# Fitting a minibinder to an N-acetylmuramidase domain

How can one small protein satisfy a surface where charged side chains and exposed backbone lie beside leucines and tyrosines? Burying nonpolar groups is favorable, but polar groups that lose their water need new partners. This site on an N-acetylmuramidase domain-containing protein poses that problem to an 86-residue helical minibinder. Every structure, gain and loss described here is computed rather than measured.

Target sequence: MVDQMSLKISLEQIEQQAKNLQIETAALRAVIEVECKSSGFNKDGSPVILFERHIMRRRLIENKKSKIADEMMRKRPDLCSKTSGGYGLESVQHLKLQDAVKFDRVSALESCSWGLGQVMGYHWYTLGYESIQDFINAMYKNEAHQLDAMCRYIKVNNLINALKNKDWKAFANGYNGPNYKANSYDIKLANAYKRFAG

Starting binder: MTLEERKEALVDFFREEASEESGKMLRRFLESVIESEELDEEFKRAILQDFADYAREAKAAGLSPEEISRQTDLMIRRQGRALGGR

Structure prediction before any mutation:
């Protein structure tokens, strides 16, 4: 039986990713501690997700399915809306996804954040995955593959130099967005780095 | 209720039901939302309503303080991403 310990990232896997990004291992460990979920998987072995209803609307429109978006906003405003939020409990997220798939599978998968790094599915193309399914398969595999998606995000969004220079404000701004100070991401990153480096 | 009154009620709930840190984080976030000149009032109300809806659901489900704290952090991160980010 495959146990949950085989899904966890190891220090060696973190070191390899840090090497690939050409940054200090301590910097990547700080990012993981501050930005990642404690686990990339639910107890049933499914990846941790969060369904984003305002992204569902956006993805449907961008995927040329505006009529579906209109219908879905009318029938299921909890799954498709101009307004963000409506998250509900962690326990219902995969049920929300399964309902959204009934309207459009690709848009639904693109509208969740996935796994340890909570990377949005619609990033699959820019992160270099062959398809949305390729991205989803990686999210189901283990935390190492989930970490790899996060590291791809850091690379393609030009955040490596912030990590090399220990510019935690620049990193938090790019990774978390302009409102990073609400959760003190820059301060948390600096403190975590000191602990791992020292 | 005014946005300020709703903010205070939410901060009090999350401080009591999750943690002192959750209350502080939520206060900083909701203050930034309410004070924003770029967000319209409808969007501000939707953000506060989302936390209010979660509070009711979490209380009804009897979630532990740790579970509520994790979700509070997640909701703040996700609403922040709606304003920009990964």
């Amino acid at each position: 039986m495959v146990d949950q310990m085989s899904l966890k990232i190891s220090l060696e896997q973190i070191e390899q990713q840090a090497k690939n990004l050409q940054i200090e291992t301590a910097a990547l460990r700080a990012v993981i501690e501050v930005e990642c979920k404690s686990s990339g998987f639910n107890k049933d072995g499914s990846p941790v997700i969060l369904f984003e209803r305002h992204i569902m609307r956006r993805r449907l429109i961008e995927n040329k399915k505006s009529k579906i978006a209109d219908e879905m906003m009318r029938k299921r405003p909890d799954l498709c809306s101009k307004t963000s939020g409506g998250y509900g409990l962690e326990s219902v997220q995969h049920l929300k996804l399964q309902d959204a798939v009934k309207f459009d599978r690709v848009s639904a998968l693109e509208s969740c954040s996935w796994g340890l790094g909570q990377v949005m599915g619609y990033h699959w193309y820019t992160l270099g995955y062959e398809s949305i399914q390729d991205f989803i398969n990686a999210m189901y595999k283990n935390e190492a593959h989930q970490l790899d998606a996060m590291c791809r995000y850091i690379k393609v969004n030009n955040l490596i130099n912030a990590l090399k220079n220990k510019d935690w404000k620049a990193f938090a701004n790019g990774y978390n967005g302009p409102n990073y100070k609400a959760n003190s991401y820059d301060i948390k990153l600096a403190n975590a780095y000191k602990r791992f480096a020292g | 209720m005014t946005l300020e009154e709703r903010k205070e009620a939410l901060v009090d709930f999350f401080r009591e039901e999750a943690s002192e840190e959750s209350g502080k984080m939520l206060r900083r976030f909701l203050e930034s939302v309410i004070e924003s000149e770029e967000l319209d009032e409808e969007f501000k109300r939707a953000i506060l309503q989302d936390f209010a809806d979660y509070a009711r659901e979490a209380k009804a489900a009897g979630l532990s303080p740790e579970e509520i704290s994790r979700q509070t952090d997640l909701m703040i991160r996700r609403q922040g991403r709606a304003l920009g980010g990964r």

Substitutions always refer to the binder. Each mutant is built on the running best and compared with it.

## Around the target's L89 loop

Binder R28, in helix 2, hydrogen-bonds to the target backbone at A182, as does Q71, in helix 4, at G88. Would R28G+Q71Y bind more weakly than the start, or more strongly?

Far more strongly, by prediction, and it becomes the running best. Y71 keeps the backbone bond, lies against target L50, L89 and E90, and hydrogen-bonds to Q93. Binder G28 only grazes the target. The ring plausibly supplies the gain, though this pair cannot establish that.

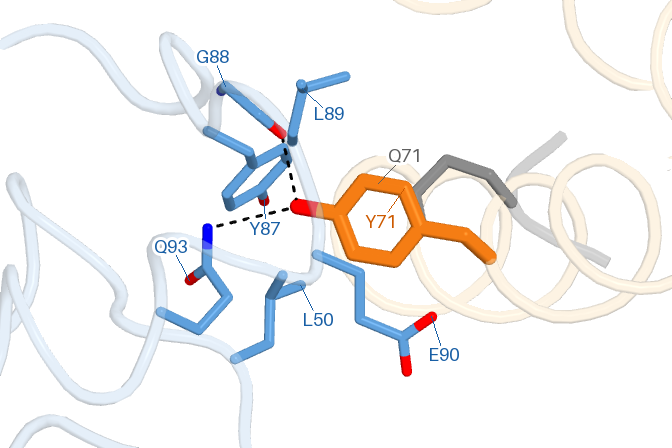
Q71Y, with the old side chain gray, the new one orange, and target residues including L50, L89 and Q93 blue. The close-ups each come from a single predicted structure, whose polar contacts are dashed; the text follows the consensus of the predictions, so the two can differ.

Does Y71K+A82L, which replaces that ring and a helix 4 alanine with no lasting contact, lose or gain affinity?

It loses a great deal of predicted affinity. The binder cannot be placed reliably, so its contacts offer no explanation, although the missing ring is a reasonable suspect.

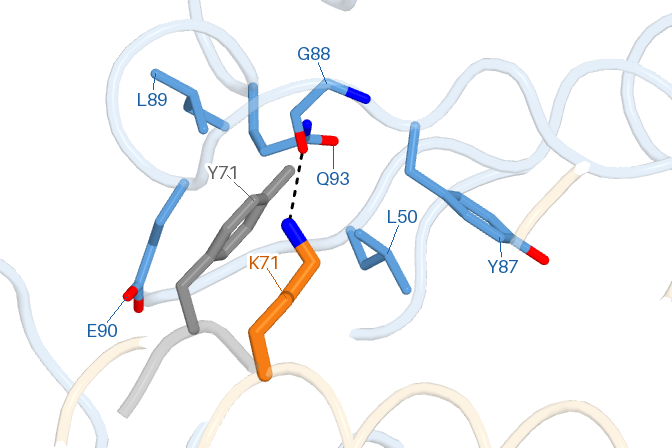
Y71K, with target L50, L89, E90 and Q93.

In binder helix 3, F43 brushes target S84 and E57 rests against target L89. Does F43N+E57I retain less affinity than the running best?

Yes, it is predicted to retain less. I57 still meets target L89, while N43 has no stable partner. These small contact changes leave the loss largely unexplained.

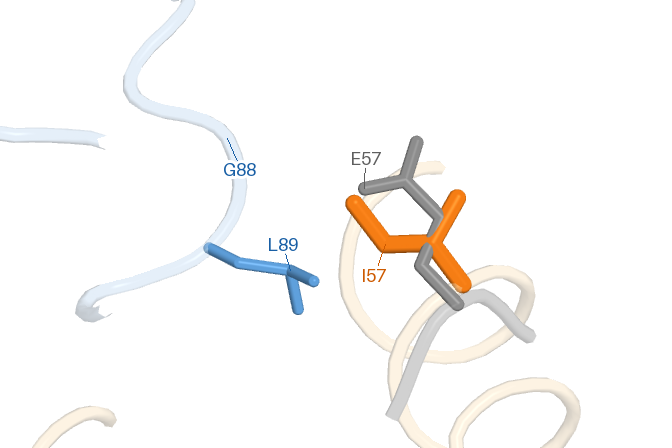
E57I, with target G88 and L89.

## Helix 4 and the target's charged side chains

Binder I68 makes no lasting target contact, whereas R78 lies against target L50, S113 and M120 and forms a salt bridge with E52. Is I68A+R78Q a stronger binder?

No, it is modelled as weaker. Of those partners, Q78 keeps only L50. The cost could lie there, or in alanine supporting the binder's own fold less well.

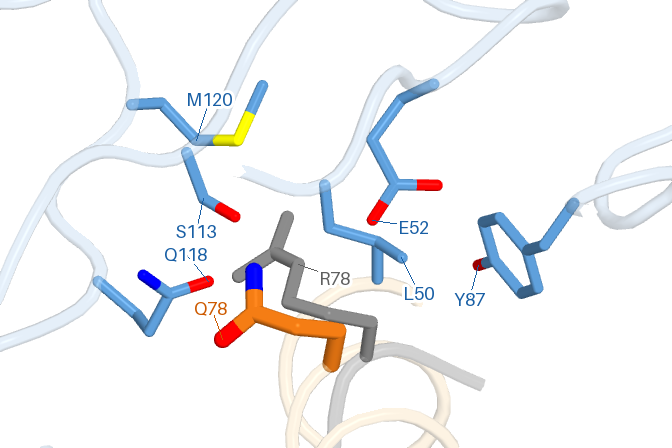
R78Q, with target L50, E52, S113 and M120.

Binder R70 pairs with target E90 and holds target K37 through packing and a backbone hydrogen bond, while binder D73 has no regular partner. Is R70K+D73V a gain or a loss?

A large predicted loss. K70 merely skims target S38, and V73 target Y185. Lysine keeps the charge but loses the salt bridge, suggesting that arginine's reach matters, though valine may share the blame.

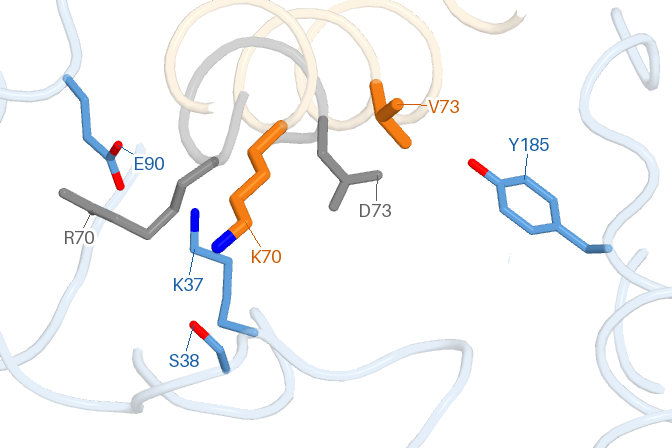
R70K+D73V, with target K37, S38, E90 and Y185.

Binder L74 nestles against target L50 and Q118, a helical turn from R78 and its bridge to target E52. Would L74V+R78L weaken binding or strengthen it?

It is expected to weaken it greatly. V74 contacts target K37 instead, and L78 touches target L50 and S113 without the bridge. Shorter, nonpolar side chains may fill this partly polar area poorly.

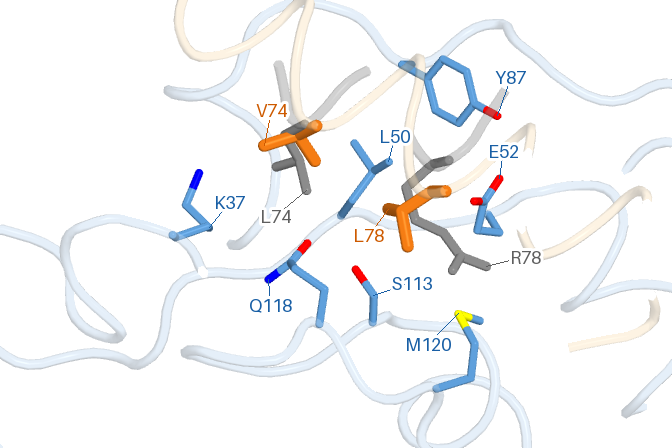
L74V+R78L, with target K37, L50, E52 and Q118.

Binder E67 only grazes target E90. Does E67M lose or gain affinity?

It loses predicted affinity. M67 finds no lasting partner. Elsewhere, binder M25 gains contact with target Y185, and binder R81 leaves target N176. The local contacts do not explain the result.

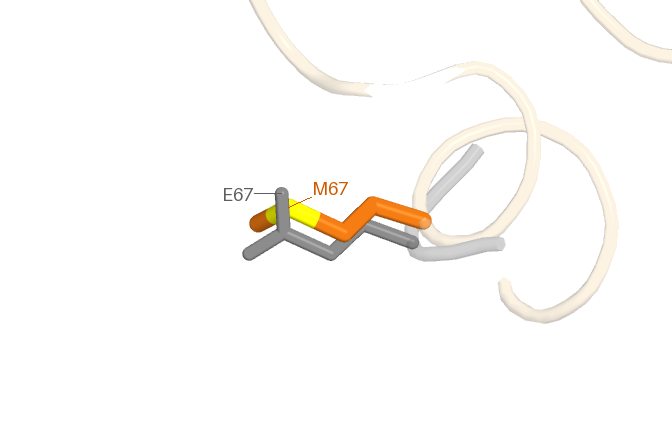
E67M, with no target residue close enough to be drawn.

Does R70L, which replaces the arginine holding target K37 and E90, retain less affinity?

Yes, its computed affinity falls. L70 makes only glancing contact with target K37 and S38. This lone substitution supports a role for the salt bridge, which leucine cannot form.

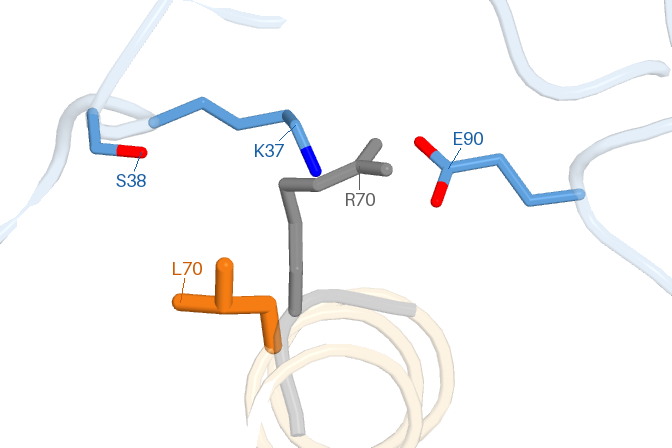
R70L, with target K37, S38 and E90.

Binder R77 bridges to target E35, bonds to the V34 backbone and leans on Y185. Binder R81 bonds to the target's Y175 backbone and touches N176. Is R77G+R81K a stronger binder?

No, the prediction is weaker binding. G77 keeps none of those contacts, and K81 just brushes target Y175. Lost arginine hydrogen bonds probably contribute, and glycine may also loosen the helix.

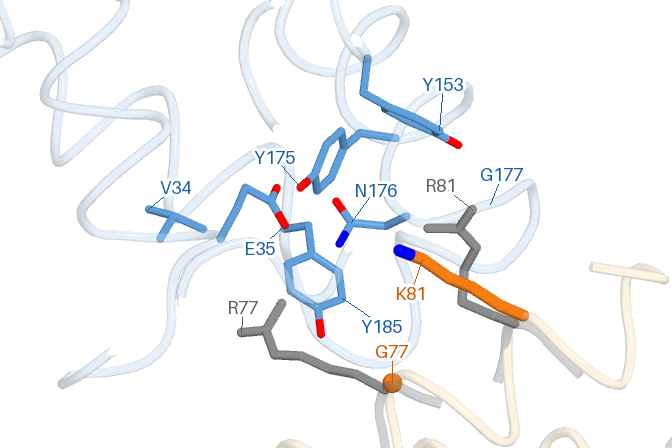
R77G+R81K, with target V34, E35, Y175, N176 and Y185.

## The target's loops at N179 and L89

Binder G80, in helix 4, scarcely reaches target N179. Is G80D a gain or a loss for binding?

A predicted gain, and it joins the running best. D80 hydrogen-bonds to target N179, although binder R81 loses contact with target N176. The carboxylate likely helps by giving the asparagine amide a partner.

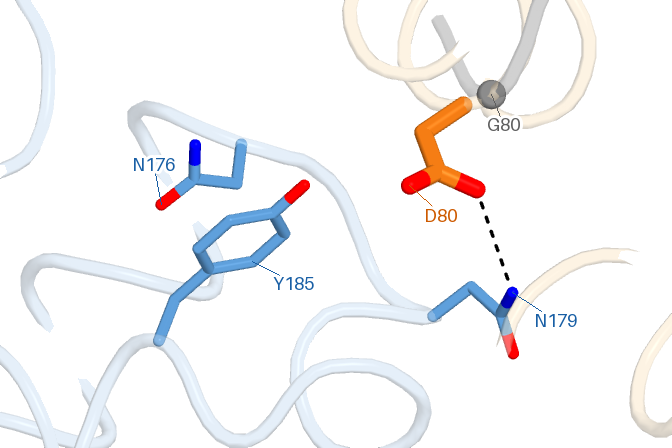
G80D, with target N176, N179 and Y185.

Binder Y71 covers target L50 and G88 through E90, hydrogen-bonding to Q93 and the G88 backbone. Would Y71L bind more weakly or more strongly?

Far more weakly, in the model. L71 has no stable target contact, and binder D80 loses its bond to target N179. Hydrophobicity alone apparently cannot replace a long, flat ring with a hydroxyl tip.

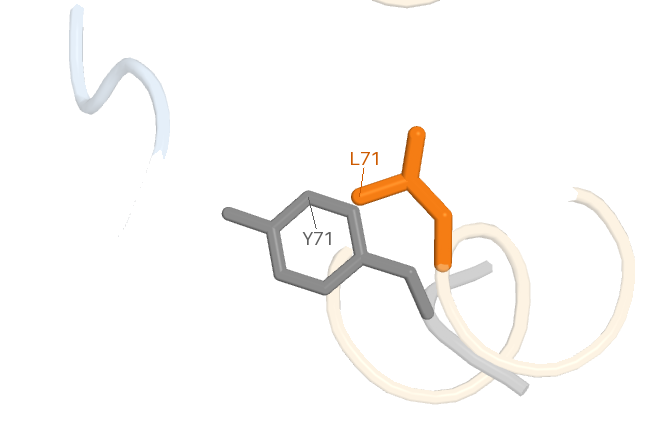
Y71L, with the old binder laid onto the new pose and no target residue close enough to be drawn.

Binder Y54, in helix 3, rests on target L89, while binder Q79 bonds to target S84 and touches Y87. Does Y54R+Q79M lose or gain affinity?

Predicted affinity drops sharply. No trustworthy arrangement of the complex emerges, so contacts cannot say which substitution is responsible.

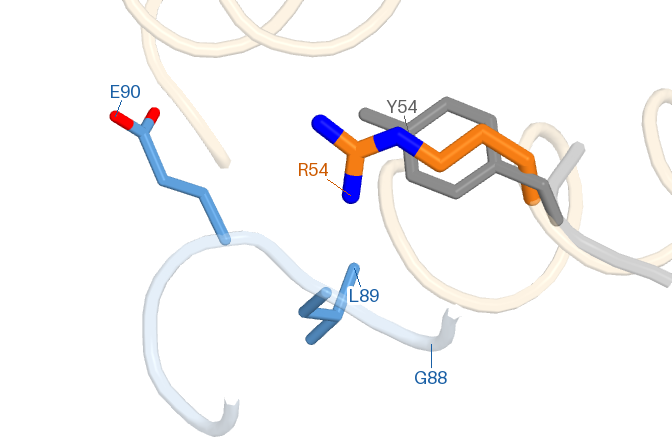
Y54R, with target G88, L89 and E90.

Does Y71N, which puts a small amide in place of the ring spanning target L50 and the L89 loop, retain less affinity?

Yes, far less is predicted. N71 only skims target E90. Polarity alone seems no more sufficient than hydrophobicity, which points to tyrosine's combination of size, packing and hydrogen bonding.

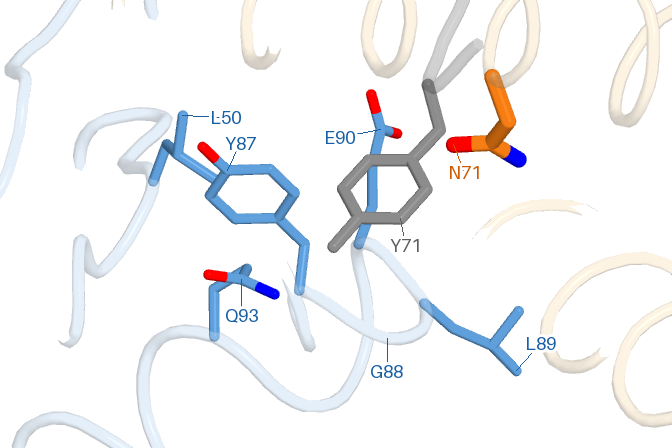
Y71N, with target L50, L89, E90 and Q93.

## Helix 4 and the binder's tail

Binder L74 touches target L50 and Q118, and binder R78 meets target L50 and M120 while bridging to E52. Is L74K+R78M a stronger binder?

No, it is computed to be weaker. K74 keeps leucine's partners and adds a bridge to target E90. M78 touches target L50, E52 and S113 without pairing charges. Partly burying lysine, or denying E52 a polar partner, may outweigh the new bridge.

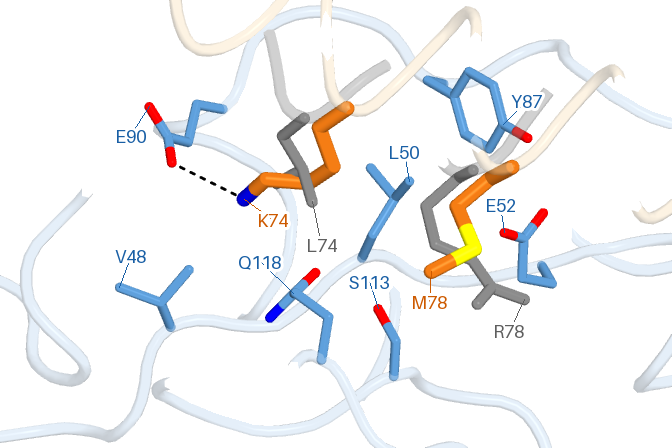
L74K+R78M, with target L50, E52, E90 and Q118.

The binder's terminal R86 grazes target Y122 and Y153. Is R78Q+R86L, which also replaces the arginine paired with target E52, a gain or a loss?

A gain, by prediction, and both substitutions are carried forward. Q78 touches target L50 and hydrogen-bonds to E52, while the L86 backbone bonds to target Y122. Binder D73 also gains a bridge to target K37. Since R78Q appeared in a losing mutant with I68A, its company evidently matters, and glutamine may simply be tolerated.

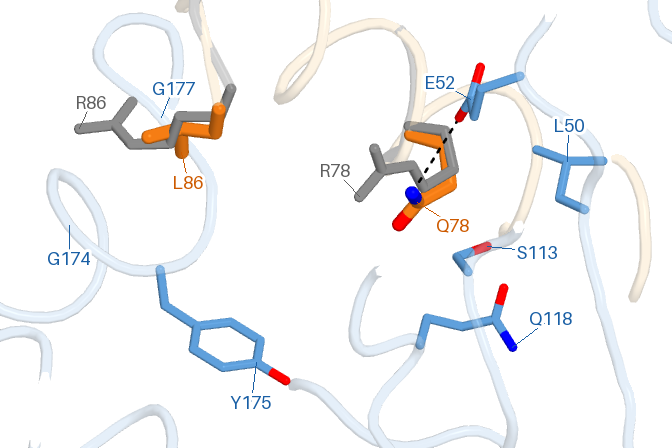
R78Q+R86L, with target L50, E52, Q118 and Y175.

Binder R70 holds target K37 and E90, while binder R81 bonds to the target backbone at Q118 and Y175 and touches N176. Would R70Q+R81T bind more weakly or more strongly?

Much more weakly, the prediction says. Q70 bonds to target S38 instead, T81 hardly reaches target N176, and binder D73 loses its bridge. Both replacements seem too short to reproduce arginine's contacts.

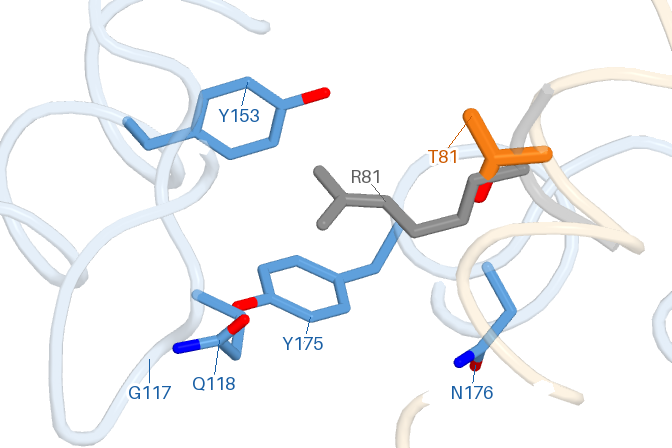
R81T, with target Q118, Y175 and N176.

## The whole interface

The best design overall is R28G+Q71Y+R78Q+G80D+R86L, predicted to bind far better than the start, with a confidently modelled interface.

Its sequence: MTLEERKEALVDFFREEASEESGKMLRGFLESVIESEELDEEFKRAILQDFADYAREAKAAGLSPEEISRYTDLMIRQQDRALGGL

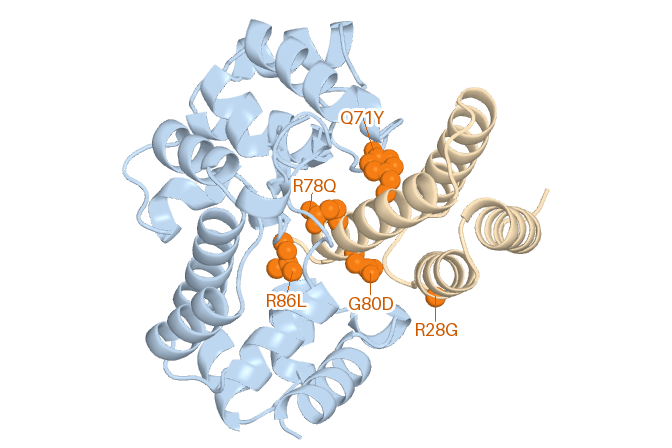
The final complex, with the target pale blue, the binder pale orange, and side chains that differ from the start as orange spheres.

What does this target want from a binder? The predictions favor an interface carried by helix 4, most clearly by tyrosine at 71 against target L50, the L89 loop and Q93. Single substitutions also support arginine at 70 for target E90 and aspartate at 80 for target N179.

Paired substitutions suggest, less certainly, keeping binder L74 and Y54 for nonpolar packing, Q79 for target S84, and R77 and R81 for target E35 and exposed backbone. Position 78 appears to suit a polar partner for target E52, either arginine or glutamine. The predictions argue against smaller, nonaromatic residues at 71, against shortening the arginines at 70, 77 and 81, and against assuming that a residue with little target contact is free to change.